Fitting a minibinder to a bacterial IS200-like transposase domain

The site on this bacterial Transposase IS200-like domain-containing protein posed a problem of mixed chemistry: hydrophobic patches lay among acidic and basic side chains. A binder had to cover the greasy surfaces without burying charges that lacked a partner.

Target sequence: MEPGTFYHIYNRGNNRERIFRSDENYRYFLRKYKSYLAPFVDTYACCLQPTHFHFCLRVKDDISTERISNLTPVEKAFRDFFISYAKSINKQYGRTGSLFQYKFKRKPADDLVYRMRLVVYIHANPVRAGLCSQLADWTFSSYPAFFSKAETAVQRDAVLDWFGGLEDFVTFHEEYLDWEPSSKW

Starting minibinder, 63 residues: DDDEVVDSFFYKKDDRIRYPRKRSKTTKKILKIFKQIVKTNPGIKDPMDAFELFFYLRKAMRS

In silico complex, binder last:
Amino acid sequence: MEPGTFYHIYNRGNNRERIFRSDENYRYFLRKYKSYLAPFVDTYACCLQPTHFHFCLRVKDDISTERISNLTPVEKAFRDFFISYAKSINKQYGRTGSLFQYKFKRKPADDLVYRMRLVVYIHANPVRAGLCSQLADWTFSSYPAFFSKAETAVQRDAVLDWFGGLEDFVTFHEEYLDWEPSSKW
Amino acid sequence: DDDEVVDSFFYKKDDRIRYPRKRSKTTKKILKIFKQIVKTNPGIKDPMDAFELFFYLRKAMRS
Repeated sequence: MEPGTFYHIYNRGNNRERIFRSDENYRYFLRKYKSYLAPFVDTYACCLQPTHFHFCLRVKDDISTERISNLTPVEKAFRDFFISYAKSINKQYGRTGSLFQYKFKRKPADDLVYRMRLVVYIHANPVRAGLCSQLADWTFSSYPAFFSKAETAVQRDAVLDWFGGLEDFVTFHEEYLDWEPSSKW
Repeated sequence: DDDEVVDSFFYKKDDRIRYPRKRSKTTKKILKIFKQIVKTNPGIKDPMDAFELFFYLRKAMRS
């Protein structure tokens, strides 16, 4: 993973198993994510669903690319994060075996229009999965953070700037839901 | 403390959530043109193509 590059980061549970079984699991996952990854990434959008998750993030500019055991520091941080969360879930629920699919997916997203669509895709997922009826209704989505003045760990101002302001941000999201027949993400 | 970290990703403060209620005249014009082109153009089949069209149309009309 390269410094200064935007990525779509996603993974899911093995055999479509739930990664999150309670509100506490979602909150714990994010605490671990911030603890391990905040030194390495800026987060632009995220959504956590029962069996999978999505992030839009950027690797910080000053991050070392030196490989140790064939991993860059940010790649190692992701591995350690997933191991830590999975061990805790295994202990809590008496599980054995891998919680996550073997390798998390990481797709470059440096093109601006692609990145804007990715943000909309991430926020639309709970609605399209039938988990909620409106974009703002899913608790574990970054979408509501864009309508608050409170401090956020999400790069809210940068994302809004990509869209040209809050009005256009909302317009892109709502129109995407109205005409999107299916997604190949 | 832990709730503050999590809440900073997924803020849902009822008294501070403000959705735009009205679209500007320019946005309404852009949407009208966009929807007409998408409806009548079978070449726009991929959501990425439609997103690119809306982005560039908005850029051209707000320049």

All structures here were computer models of the two proteins together, and every outcome was predicted from them, not measured. Each candidate was made by changing the current lead, meaning the best binder up to that point.

1. R23K+R58S left predicted affinity about the same, so the starting design stayed. In a binder loop, Arg23 had formed salt bridges with target Glu174 and Glu175, and lysine kept only the Glu174 pairing. In helix 4, Ser58 gave up the arginine's contacts with target Asp168 and Phe172. Binder Arg62 now leaned against Asp168, which may have cushioned that loss.

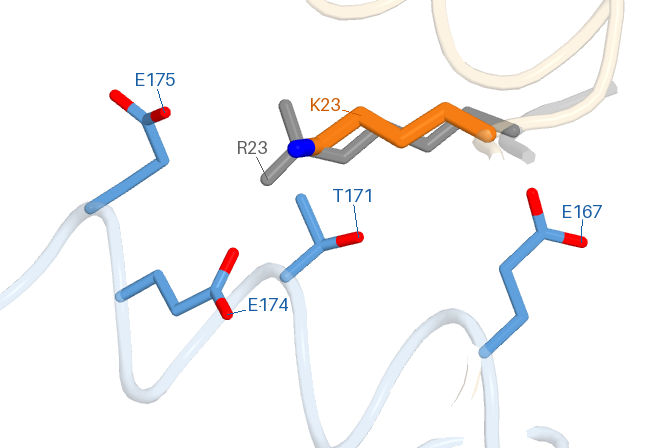
R23K, with the old side chain in gray, the new one in orange, and target Glu167, Thr171, Glu174 and Glu175 in blue. These views use one predicted model apiece and draw its polar contacts as dashes; a bond that most other predictions lack is treated as absent in the text.

2. M48E came out ahead in the prediction and became the current lead. Met48, in binder helix 4, had rested against target Val113, Tyr114 and Arg117. Glutamate touched only Arg117 but added a salt bridge to it, suggesting that pairing with this positive charge was worth more than methionine's broader packing.

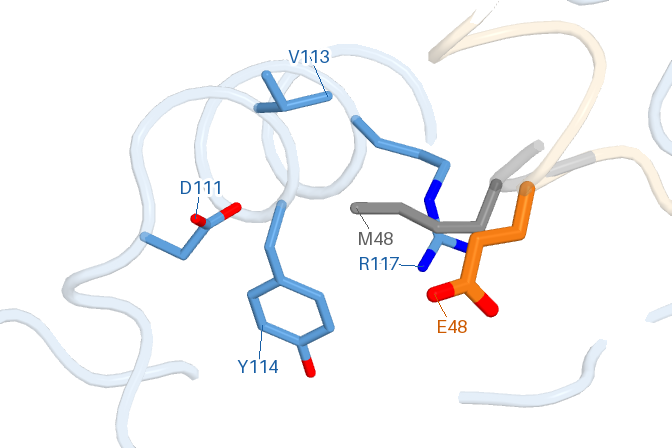
M48E beside target Asp111, Val113, Tyr114 and Arg117.

3. I17Y+R23Y+S24R+R62H underperformed badly in silico and was dropped. In the lead, binder Ile17 had contacted target Phe147, Ser24 had hydrogen-bonded to target Glu167, and the two arginines had paired with target Glu174, Glu175 and Asp168. The candidate could not be placed reliably on the target. Lost charge pairing was a plausible cause, but no single change could be blamed.

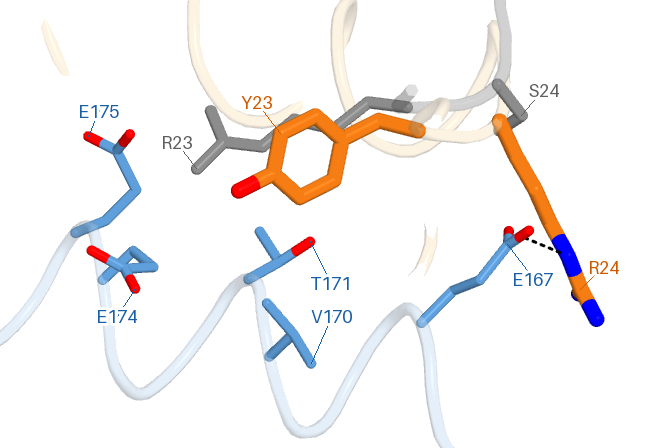
R23Y+S24R near target Glu167, Val170, Thr171, Glu174 and Glu175.

4. With F9L+F51M, predicted affinity was far lower, and the lead held. Phe9 in binder helix 1 had nestled among target Leu30, Tyr33, Thr43, Cys46 and Ala153. Phe51 in helix 4 had occupied a separate patch that included target Met116, Val120, Phe172 and Trp179. No dependable binding arrangement emerged. Both replacements were hydrophobic, so ring size or shape probably mattered in at least one place.

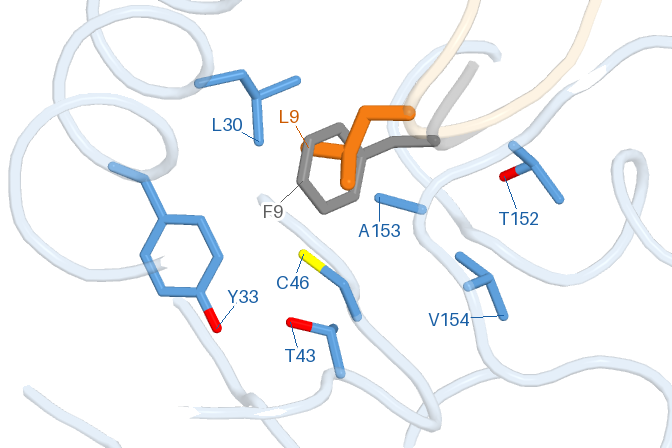
F9L among target Leu30, Tyr33, Thr43, Cys46 and Ala153.

5. D7R+A50K was expected to help, and both changes were carried forward. In binder helix 1, position 7 traded a salt bridge with target Arg27 for a glancing contact with target Glu151. In helix 4, Lys50 lay against target Trp179, as alanine had. Lysine's longer chain may have covered the ring better, but binder Val5, Phe10 and Tyr11 also gained packing, so the source of the benefit remained unclear.

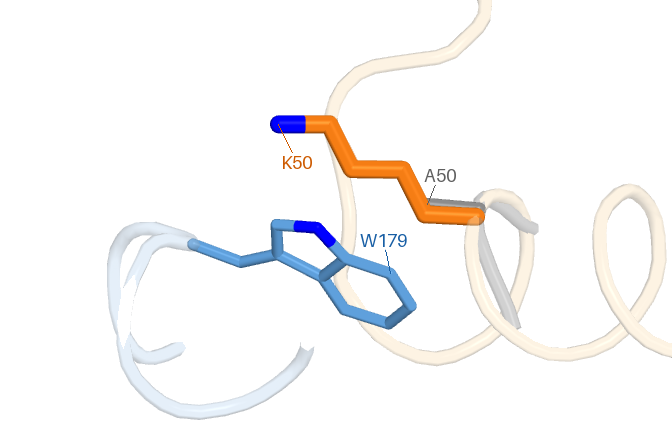
A50K next to target Trp179.

6. R23K+K50I came out behind in the prediction and was set aside. Binder Lys23 again lost the bridge to target Glu175, although binder Lys35 picked up that partner, and Ile50 still touched target Trp179. Since R23K had been tolerated in candidate 1, suspicion fell on the branched, uncharged isoleucine, but neither change was tested alone.

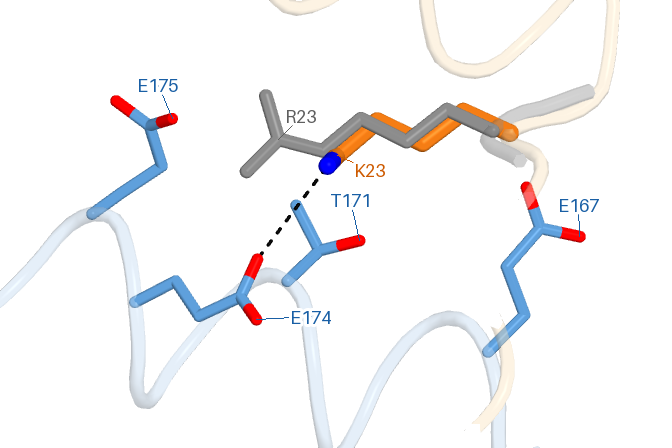
R23K facing target Glu167, Thr171, Glu174 and Glu175.

7. E48I+R62V lowered predicted affinity sharply and was not kept. Ile48 still reached target Arg117 but could not pair with its charge, while Val62 lost the arginine's packing and salt bridge with target Asp168. Binder helix 4 thus lost ionic contacts at both ends, a likely reason for the decline.

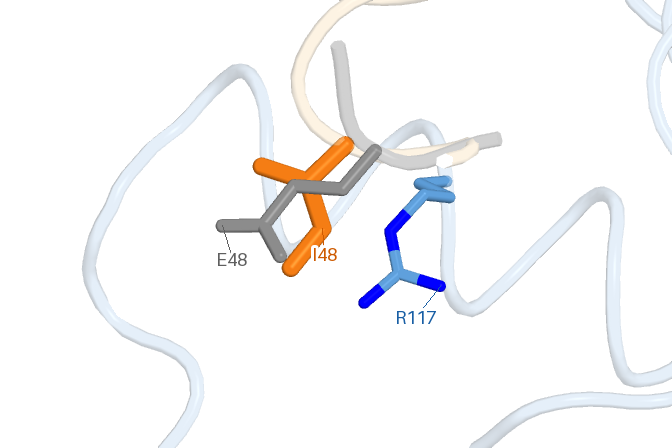
E48I alongside target Arg117.

8. R21V+F54L outperformed the current lead in silico and replaced it. Binder loop residue Arg21 had made no lasting contact, whereas valine settled against target Leu166, Glu167 and Val170, even as neighboring Pro20 lost contacts. In helix 4, Leu54 stayed on target Phe172 and exchanged target Thr171 for Glu175. The valine's hydrophobic foothold was an appealing explanation, though leucine may have contributed too.

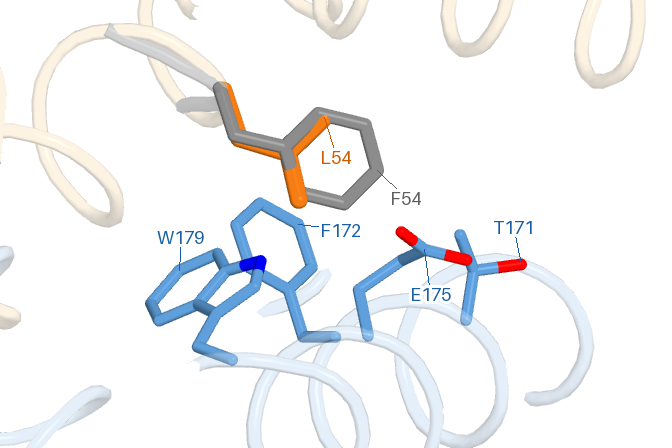
F54L with target Thr171, Phe172, Glu175 and Trp179.

9. F34V+F51S fell far behind in the prediction and was discarded. Phe34 in binder helix 3 had rested on target Trp179, which binder Phe51 also touched along with target Met116, Arg117, Val120 and Phe172. The modeled complex was too uncertain to reveal new contacts. Shrinking both side chains, one to a polar serine, probably hollowed out this hydrophobic cluster.

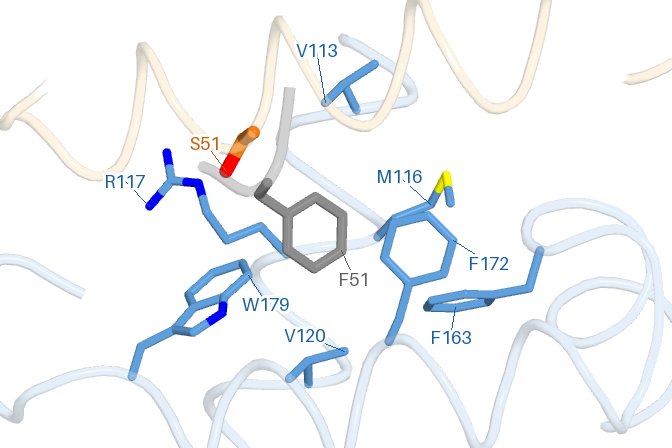
F51S, overlaid on the earlier lead's pose, amid target Met116, Arg117, Val120, Phe172 and Trp179.

10. Y19A+L54F was expected to hurt, so the lead stayed. Trimming binder loop residue Tyr19 removed its contact with target Phe147. Restoring Phe54 brought back packing on target Thr171 in place of Glu175, with Phe172 retained. The lost aromatic contact, the reversal at position 54, or both could have been responsible.

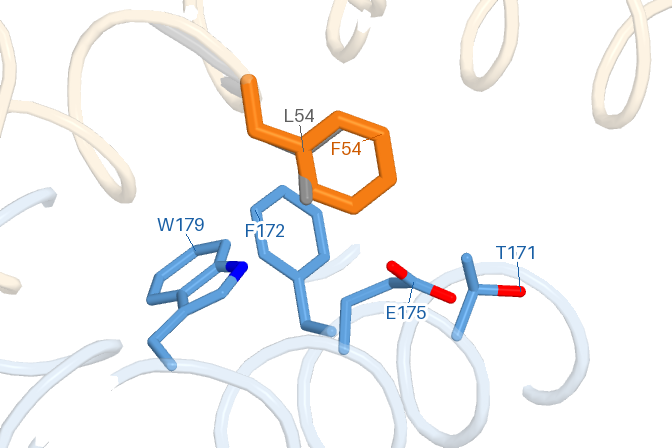
L54F near target Thr171, Phe172, Glu175 and Trp179.

11. P47D finished about level in the prediction, and the lead was unchanged. At the start of binder helix 4, proline had touched target Lys184 and Trp185. Aspartate formed a salt bridge with target Arg117 and hydrogen bonds with target Tyr176, Trp185 and the backbone of Glu180 and Ser182. The cost of stripping water from a carboxylate may have offset this network, as may the packing lost at binder Leu54 and Phe55.

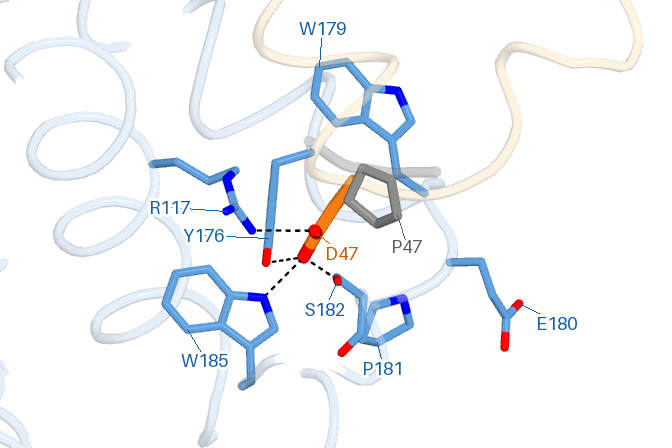
P47D surrounded by target Arg117, Tyr176, Glu180, Ser182 and Trp185.

12. For R23E+R58E, predicted affinity was much lower, and neither change was kept. Binder Glu23 lost the bridges to target Glu174 and Glu175 and only grazed Glu167. Binder Glu58 touched target Phe172 but put a negative charge beside target Asp168, the arginine's former partner. Because lysine and serine had been tolerated at these positions, repulsion from the acidic surface seemed the likeliest cause.

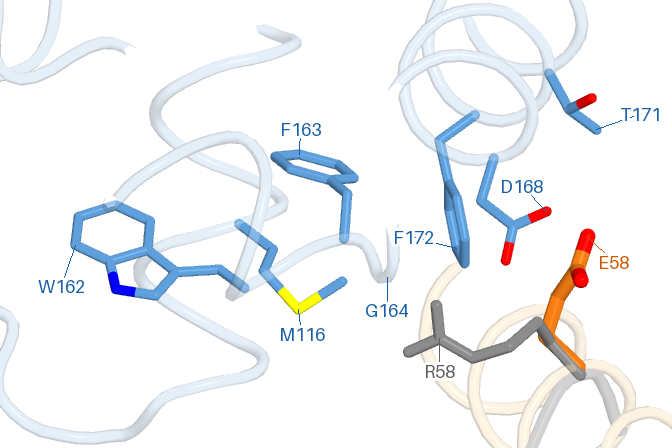
R58E close to target Phe163, Asp168, Thr171 and Phe172.

13. Y19L+F34Q+F51E+L54F underperformed by a wide margin in silico and was dropped. The lead's residues had covered target Phe147, Trp179 and the patch around Met116 and Phe172, but this candidate gave no trustworthy placement. Putting glutamate into a largely nonpolar site was probably costly. Every candidate that replaced binder Phe51 fared very poorly, though always with other changes present.

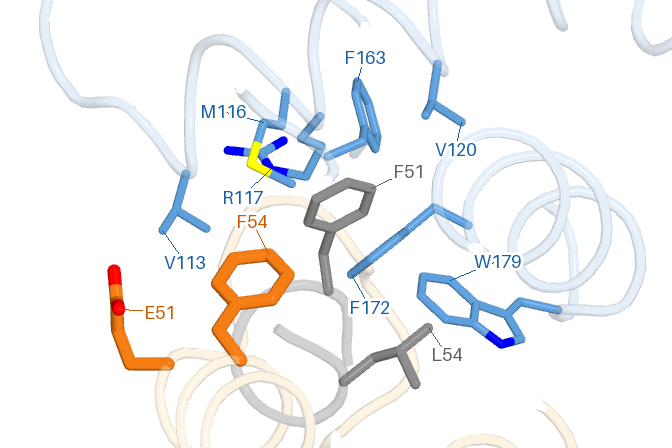
F51E+L54F, superimposed on the earlier lead's pose, with target Met116, Val120, Phe172 and Trp179.

14. S8Q+F9W+Y11G+P47D had higher predicted affinity and became the current lead. In binder helix 1, Gln8 preserved the backbone hydrogen bonds to target Thr152 and Ala153. Trp9 kept phenylalanine's partners and also reached target Cys46 and Val154, while Gly11 surrendered most of tyrosine's contacts. Binder Asp47 rebuilt its polar network and added a bridge to target Arg128. Since P47D alone had been neutral, the helix 1 changes probably contributed, perhaps through fuller packing by tryptophan.

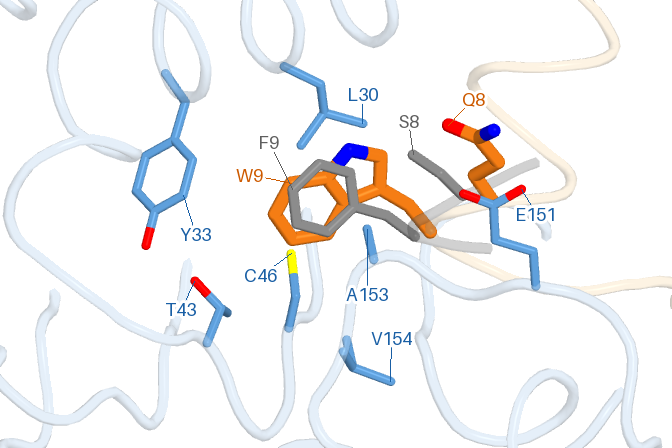
S8Q+F9W against target Leu30, Tyr33, Cys46, Ala153 and Val154.

15. R62K made no appreciable difference in silico and was not adopted. Near the end of binder helix 4, arginine had both lain against target Asp168 and paired with its charge. Lysine lost the packing but bridged to target Glu167 as well as Asp168, suggesting that either positive side chain could serve.

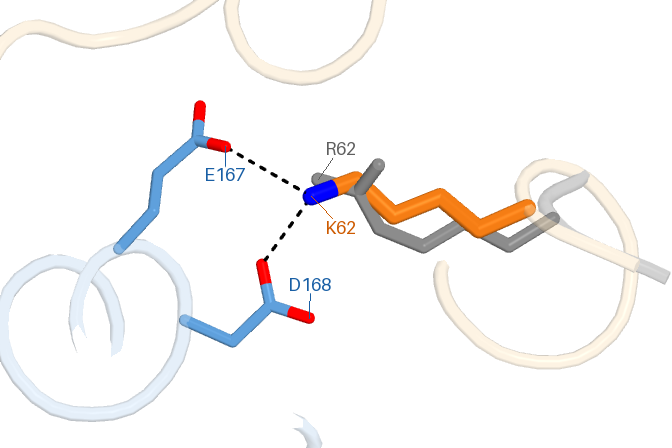
R62K beside target Glu167 and Asp168.

The best design overall was candidate 14, which came out far ahead of the start in the prediction and had a confidently modeled interface. It carried D7R+S8Q+F9W+Y11G+R21V+P47D+M48E+A50K+F54L.

Final sequence: DDDEVVRQWFGKKDDRIRYPVKRSKTTKKILKIFKQIVKTNPGIKDDEDKFELLFYLRKAMRS

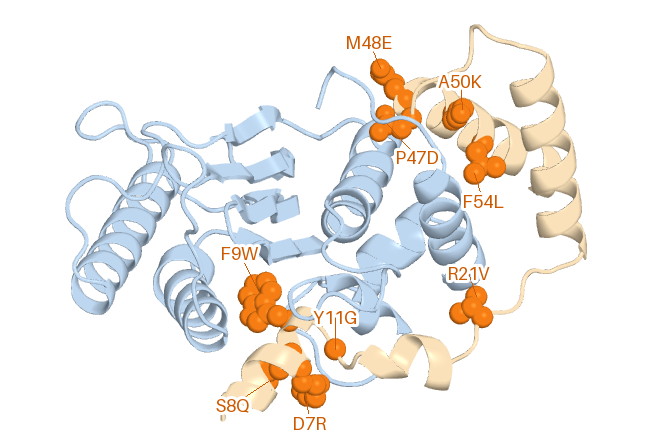
The final complex, with the target in pale blue, the binder in pale orange, and side chains that differ from the start as orange spheres.

The predictions favored large aromatic side chains on two hydrophobic areas. Binder Trp9 and Phe10 covered the one around target Leu30 and Cys46. Binder Phe51, supported by Phe34, Leu54 and Phe55, covered the one around target Met116, Phe172 and Trp179. Binder Tyr19 and Val21 added packing near target Phe147. Most changes came in groups, and Phe10 and Phe55 were never varied, so individual roles remained inferences.

Around those areas, the predictions favored complementary charges: acidic binder residues near target Arg117, most clearly Glu48, and basic ones at positions 23, 58 and 62 facing the target's acidic helix, although serine was tolerated at 58. Lysine was the best-supported choice at position 50. The changes to avoid, by these predictions, were smaller or polar replacements in the aromatic clusters, hydrophobic replacements for the salt bridges of helix 4, and negative charges facing target Asp168, Glu174 and Glu175.